Antibody variants against a YcgL domain-containing protein

The target is a YcgL domain-containing protein from Gammaproteobacteria.

Target sequence: MYIFSVTAKTRHDIEGFSKGQEVPFIVYINFKDLYGAEKLCQIFVIKEGFYDVVIEKRKLITEKSLQDQSLVEKDKALQEALKTGYTIQLFSRH

Starting antibody Fv: VH: QVQLVQSGAEVKKPGASVKVSCKASGYTFTDDDIHWVRQAPGQGLEWMGYITPSTGRTKYNEKFKGKATMTSDTSASTAYMELSSLRSDDTAVYYCARSVYTELYLMDYWGQGTTVTVSS VL: DIVMTQSPSTLSASVGDRVTITCKASQSILLFLAWYQQKPGKAPKLLISDASILQSGVPSRFSGSGSGTEFTLTISSLQPDDFATYFCQQAYIIVPTFGQGTKLEIK

Predicted complex (target, then binder):
Amino acid sequence: MYIFSVTAKTRHDIEGFSKGQEVPFIVYINFKDLYGAEKLCQIFVIKEGFYDVVIEKRKLITEKSLQDQSLVEKDKALQEALKTGYTIQLFSRH
Amino acid sequence: QVQLVQSGAEVKKPGASVKVSCKASGYTFTDDDIHWVRQAPGQGLEWMGYITPSTGRTKYNEKFKGKATMTSDTSASTAYMELSSLRSDDTAVYYCARSVYTELYLMDYWGQGTTVTVSS
Amino acid sequence: DIVMTQSPSTLSASVGDRVTITCKASQSILLFLAWYQQKPGKAPKLLISDASILQSGVPSRFSGSGSGTEFTLTISSLQPDDFATYFCQQAYIIVPTFGQGTKLEIK
């Protein structure tokens, strides 16, 4: 599974962000190939109503880490990505 | 060996500017990001922002927008941070640090720091 | 921003002691916690990444554990070279944030 730190602009007003504003989020992609995971990340972020997608950072979550039940039980976004194939988590600004 | 070597200490008067440099060696400069981290005397570490040298893209901590300007020169493998309109509370040690783009925001190698002192 | 809170702020210990420093995140950071050592007048040095991965050249008496919101750094048998300030950092999301530091002093 890959985690991506992403910045994209919103097409619509959403809570905490106005139309055209940059929004930061983490995207979980349950896919083994990095290139494929990056493409899926872009596709899913665009489908959620964003544009100008920039993948800022990435991290592999290893199969060994995913088998650690204490890690998986503590994180709902990770559980959702394991079940559905992906999760998009927006971060509100302070 | 990855190495980040910063420019020397600076003493400035209030209202002046300072430009700190960070020269990288031992890796491909355009592969990874350079962060800037501030440490005021006797205080903790505070993240200021980063630059991506391959594109010139910057991300700033909101606190330092308008205060700090981050640039790089890929031909010199050097990152720069300019602080404008200096005040006495800008007195600090300023570090550069590398993050590998596959390790999220982990800062694996640090420069030696540049002390900036702002006094009248 | 994710607030990182370390405890204790200062720790007095003797050579040979086992010491533990804790770090708490205001929200889950999975395992993406780093530990740094800083000696006076020096830059921070990365000791541990991903909560528990010891960096090359770091003595095996250092260890890290935790996930989610609670993390620990342990030194199993304190040596004279270990008296320093220790910082945790969440490396999970922008804006990267540091704990306030723990100063480890000789007793």

All structures and binding effects described here are computed predictions, not measurements.

Q: What does H:E103→Y do in CDR-H3? (H: and L: mark the antibody's heavy and light chains, each numbered sequentially; unprefixed residues are the target's.)

A: It is predicted to diminish binding greatly, so the start remains the baseline. Glutamate forms a salt bridge with K59, whereas tyrosine only rests against it, and the hydrogen bond from L:S67 to K74 also disappears. K59 seems to need a charged partner here.

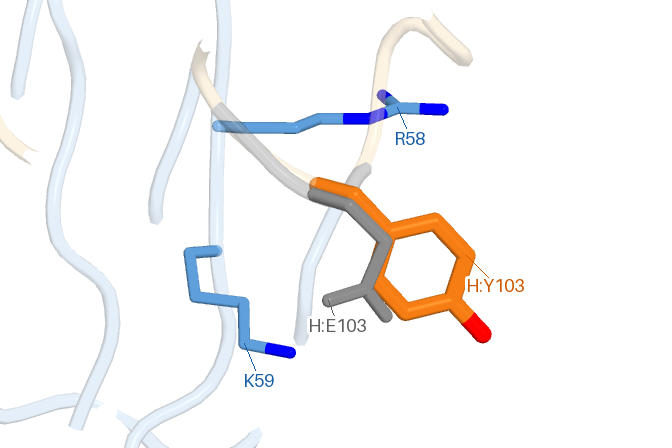
H:E103→Y near R58 and K59, with the old side chain gray, the new one orange and target residues blue. The close-ups each come from a single predicted structure, whose polar contacts are dashed; the description keeps to bonds found in a majority of the models.

Q: How does L:L31→K fare in CDR-L1?

A: It is predicted to be deleterious and is dropped. Lysine trades leucine's packing against L71 for a hydrogen bond to S65. Elsewhere, H:K59 gains a salt bridge with E22, while L:S67 loses its bond to K74. The new polar contacts apparently do not repay these losses.

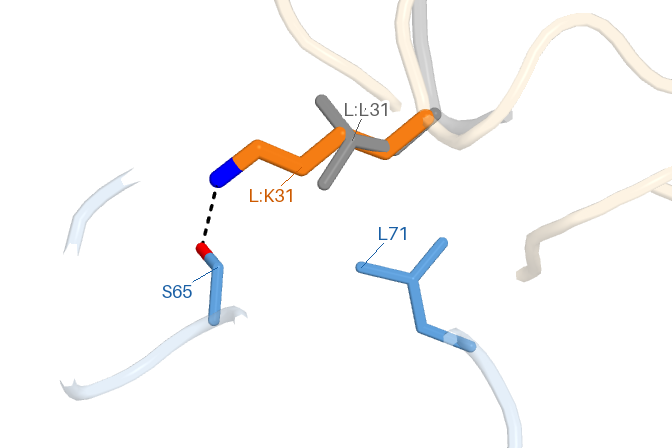
L:L31→K beside S65 and L71.

Q: What follows from H:K59→N in CDR-H2?

A: This mutation is predicted to boost binding and enters the baseline. Lysine's hydrogen bond to T7 gives way to one from asparagine to E56. New packing also appears between H:R57 and E56, H:E62 and H94, and L:L30 and L78. A shorter, neutral side chain may let nearby H:R57 settle more closely against the target.

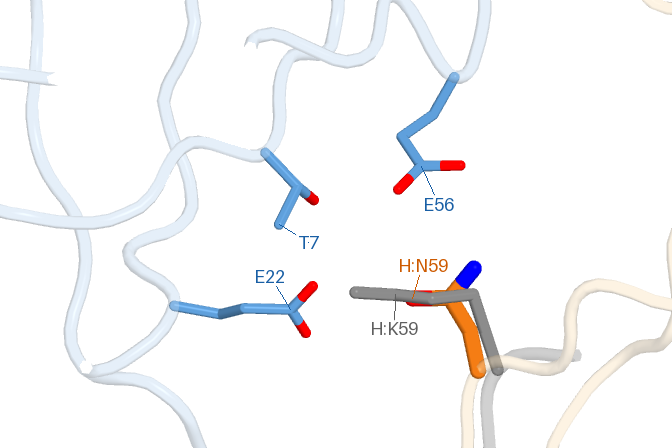
H:K59→N with T7, E22 and E56.

Q: Does H:D32→A in CDR-H1 make a difference?

A: It is predicted to be neutral, and the baseline stands. Neither residue keeps a lasting contact with the target, which probably explains the tolerance. H:Y101 loses its packing along E56, K57 and R58 at no evident cost.

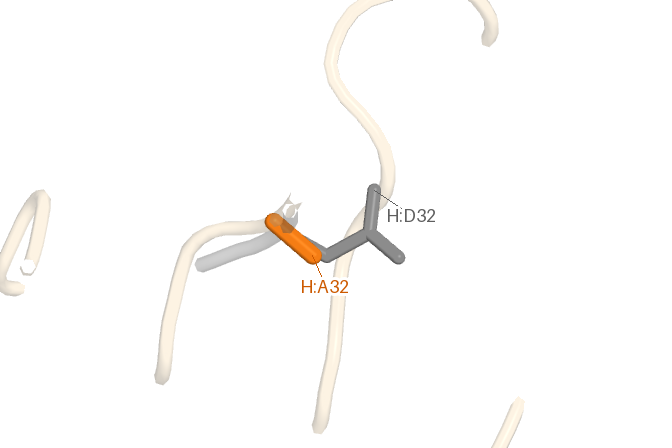
H:D32→A, with no target residue near enough to draw.

Q: What about L:D50→E in CDR-L2?

A: It is predicted to be strongly deleterious, so aspartate stays. Both acids form a salt bridge with K59, leaving the result unexplained by contacts. Glutamate's extra methylene may be hard to accommodate.

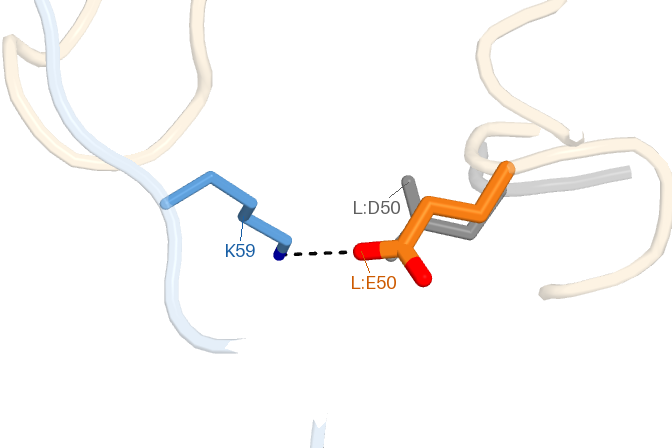
L:D50→E next to target K59.

Q: How does CDR-H3 respond to H:L104→W?

A: The mutation is predicted to diminish binding and is set aside. Leucine lies against K57, R58 and K59. Tryptophan keeps these neighbours, reaches I3, F4, S5 and I26, and hydrogen-bonds to the R58 backbone. Other contacts appear too, including a bond from H:R57 to T7, but H:S99 loses its bond to K57, and the packing of H:R57 with E56 and H:E62 with H94 goes. The bulky ring may disturb more useful contacts than it adds.

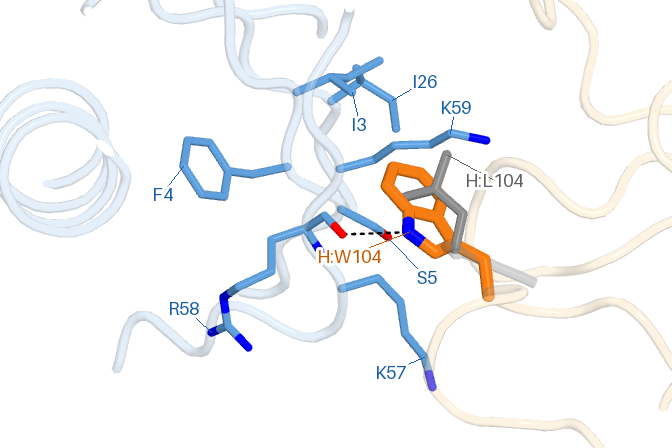
H:L104→W among I3, F4, S5, I26, K57, R58 and K59.

Q: What is the effect of L:I94→Y in CDR-L3?

A: It is predicted to diminish binding sharply, and isoleucine is kept. Isoleucine sits against H94, while tyrosine only grazes S5, P24 and R93. The hydrogen bond from L:Y92 to Q89 is lost, as is the packing of H:Y101 with E56 and L:L30 with L78. The larger ring probably fits poorly and shifts the interface.

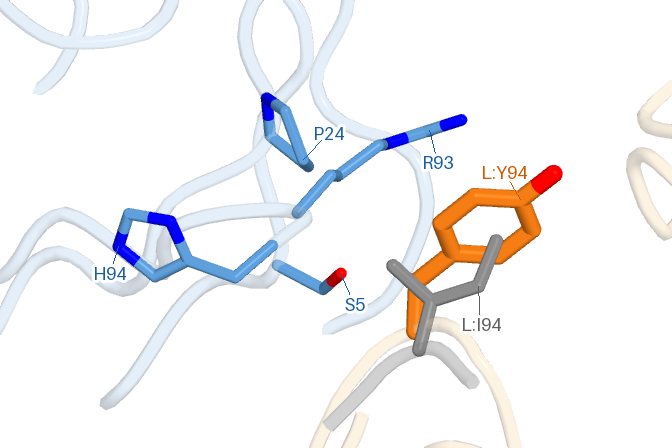
L:I94→Y with S5, P24, R93 and H94.

Q: What happens with L:L30→Q in CDR-L1?

A: This variant is predicted to be highly deleterious and is discarded. Leucine nestles among Y28, L71, D75 and L78, a largely nonpolar patch that plausibly disfavors a polar amide. The variant cannot be placed reliably on the target, so glutamine's contacts are unknown.

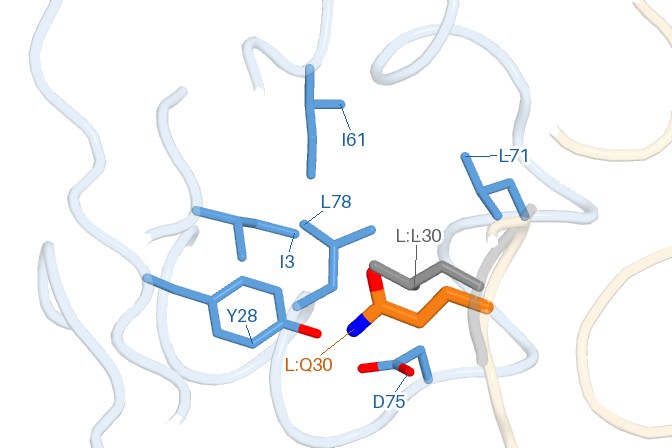
L:L30→Q laid onto the baseline's pose, near Y28, L71, D75 and L78.

Q: And L:L31→Y, one residue along?

A: It is predicted to be beneficial and joins H:K59→N in the baseline. Leucine by now only brushes S65 and L71, whereas tyrosine packs against both. Given the earlier lysine result, a broad ring seems to suit this helical surface better than a flexible, charged chain.

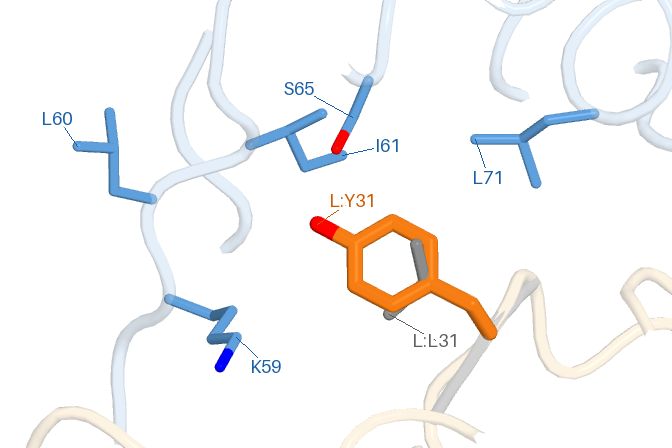
L:L31→Y near I61, S65 and L71.

Q: What does L:S28→E do in the same loop?

A: It is predicted to diminish binding greatly, so serine remains. Serine hydrogen-bonds to D75, but glutamate finds no stable partner and may be repelled by that acid. Although H:Y50 gains contact with K57, L:L30 parts from L78, and H:Y101 from E56 and K57.

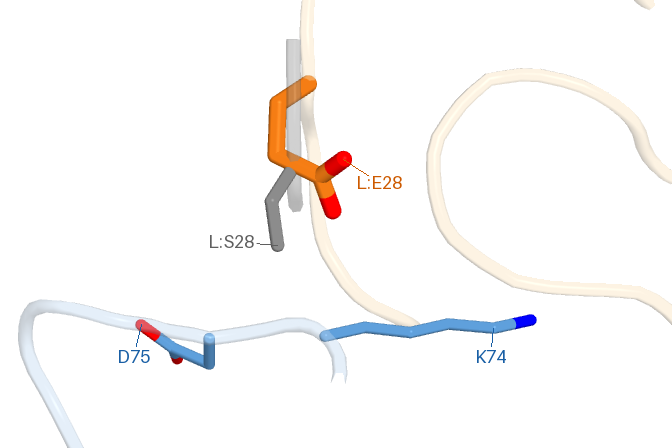
L:S28→E beside K74 and D75.

Q: How does L:I93→V in CDR-L3 compare?

A: It is predicted to leave binding about the same and is not adopted. Both side chains lie against I26 and F91, suggesting that isoleucine's extra carbon is dispensable.

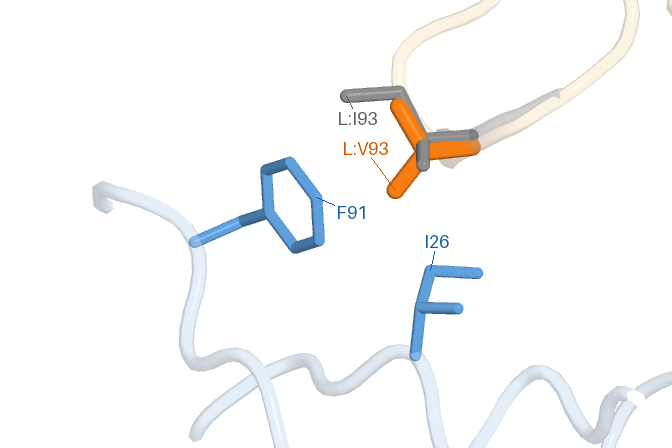
L:I93→V with I26 and F91.

Q: What comes of H:Y50→P in CDR-H2?

A: It is predicted to be strongly deleterious, and the baseline is unchanged. Tyrosine hydrogen-bonds to E56, while proline makes no persistent contact. H:R57 and H:Y101 also lose packing against E56, and H:Y101 against K57, though it gains a bond to E38. Besides removing the hydroxyl, proline may distort the local backbone.

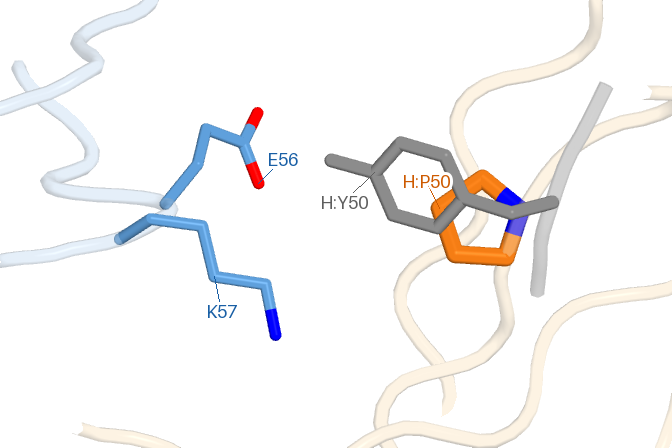
H:Y50→P near E56 and K57.

Q: What about H:R57→N, also in CDR-H2?

A: This mutation is predicted to diminish binding severely and is rejected. Arginine forms salt bridges with E22 and E56 and leans on V54 and E56. The variant's modelled position is too uncertain to assign contacts, but a short, neutral asparagine presumably cannot replace that charge pairing.

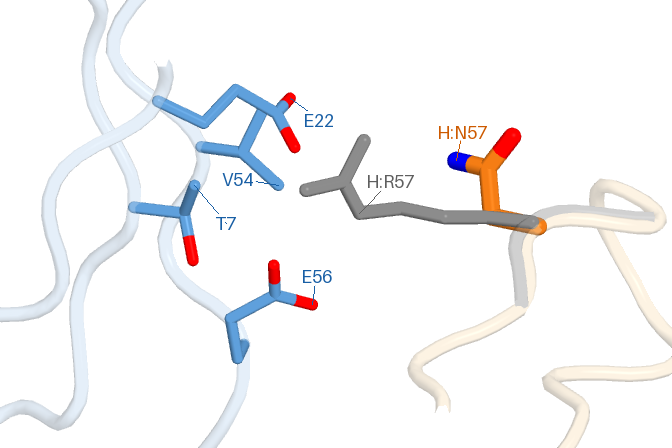
H:R57→N laid onto the baseline's pose, with T7, E22, V54 and E56.

Q: How does H:Y101→V fare in CDR-H3?

A: It is predicted to be neutral, and tyrosine is retained. Valine gives up the ring's packing along E56, K57 and R58 but preserves the backbone-to-backbone hydrogen bond with R58. The main chain appears to matter more here than the ring.

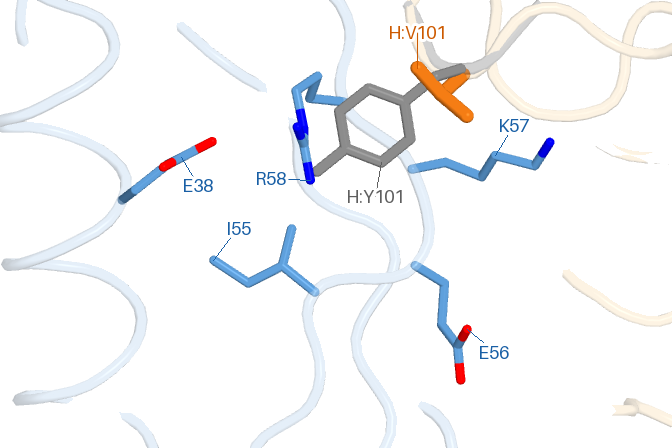
H:Y101→V alongside E56, K57 and R58.

Q: What does L:F32→L do in CDR-L1?

A: It is predicted to boost binding and is carried forward. Phenylalanine touches I3 and K59, and leucine only K59. However, H:E103 and H:L104 gain main-chain hydrogen bonds to the R58 backbone, and H:Y50 now packs against K57. The smaller side chain may give CDR-H3 room to align with this target strand.

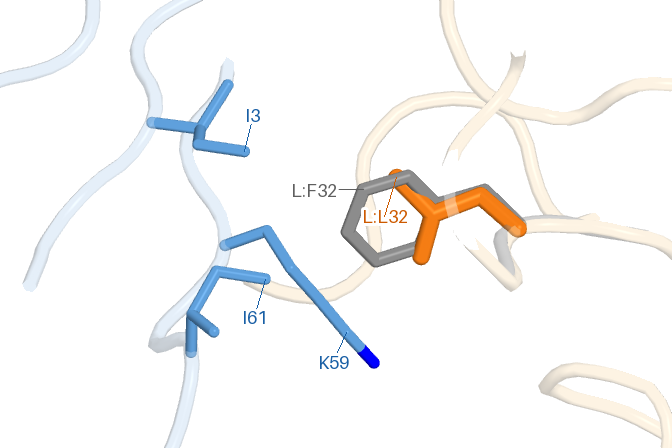
L:F32→L with I3, K59 and I61.

The best design overall carries H:K59→N/L:L31→Y/L:F32→L. Together these mutations are predicted to boost binding greatly over the start, and the interface is modelled with confidence.

Final sequence: VH: QVQLVQSGAEVKKPGASVKVSCKASGYTFTDDDIHWVRQAPGQGLEWMGYITPSTGRTNYNEKFKGKATMTSDTSASTAYMELSSLRSDDTAVYYCARSVYTELYLMDYWGQGTTVTVSS VL: DIVMTQSPSTLSASVGDRVTITCKASQSILYLLAWYQQKPGKAPKLLISDASILQSGVPSRFSGSGSGTEFTLTISSLQPDDFATYFCQQAYIIVPTFGQGTKLEIK

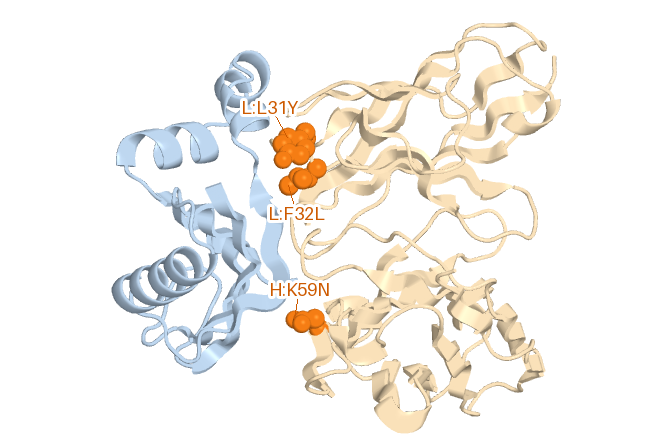
The whole final complex, with the target pale blue, the antibody pale orange and side chains that differ from the start as orange spheres.

The predictions favor a binder that follows the target strand from E56 to K59, pairing CDR-H3 with the R58 backbone and matching the surrounding charges. That means arginine at H:57 for E22 and E56, and glutamate at H:103 with aspartate at L:50 for K59. H:D33 pairs with K57, although no variant tests it. Tyrosine at H:50 and asparagine at H:59 are preferred nearby.

On the light chain, the predictions favor leucine at L:30 and tyrosine at L:31 against the surface around L71, serine at L:28 for D75, and branched nonpolar residues at L:93 and L:94. Valine is tolerated at H:101 and L:93. Best avoided are large rings at H:104, L:32 and L:94, glutamine at L:30, lysine at L:31, an acid facing D75, proline at H:50, and removing or lengthening the charged side chains tested in salt bridges.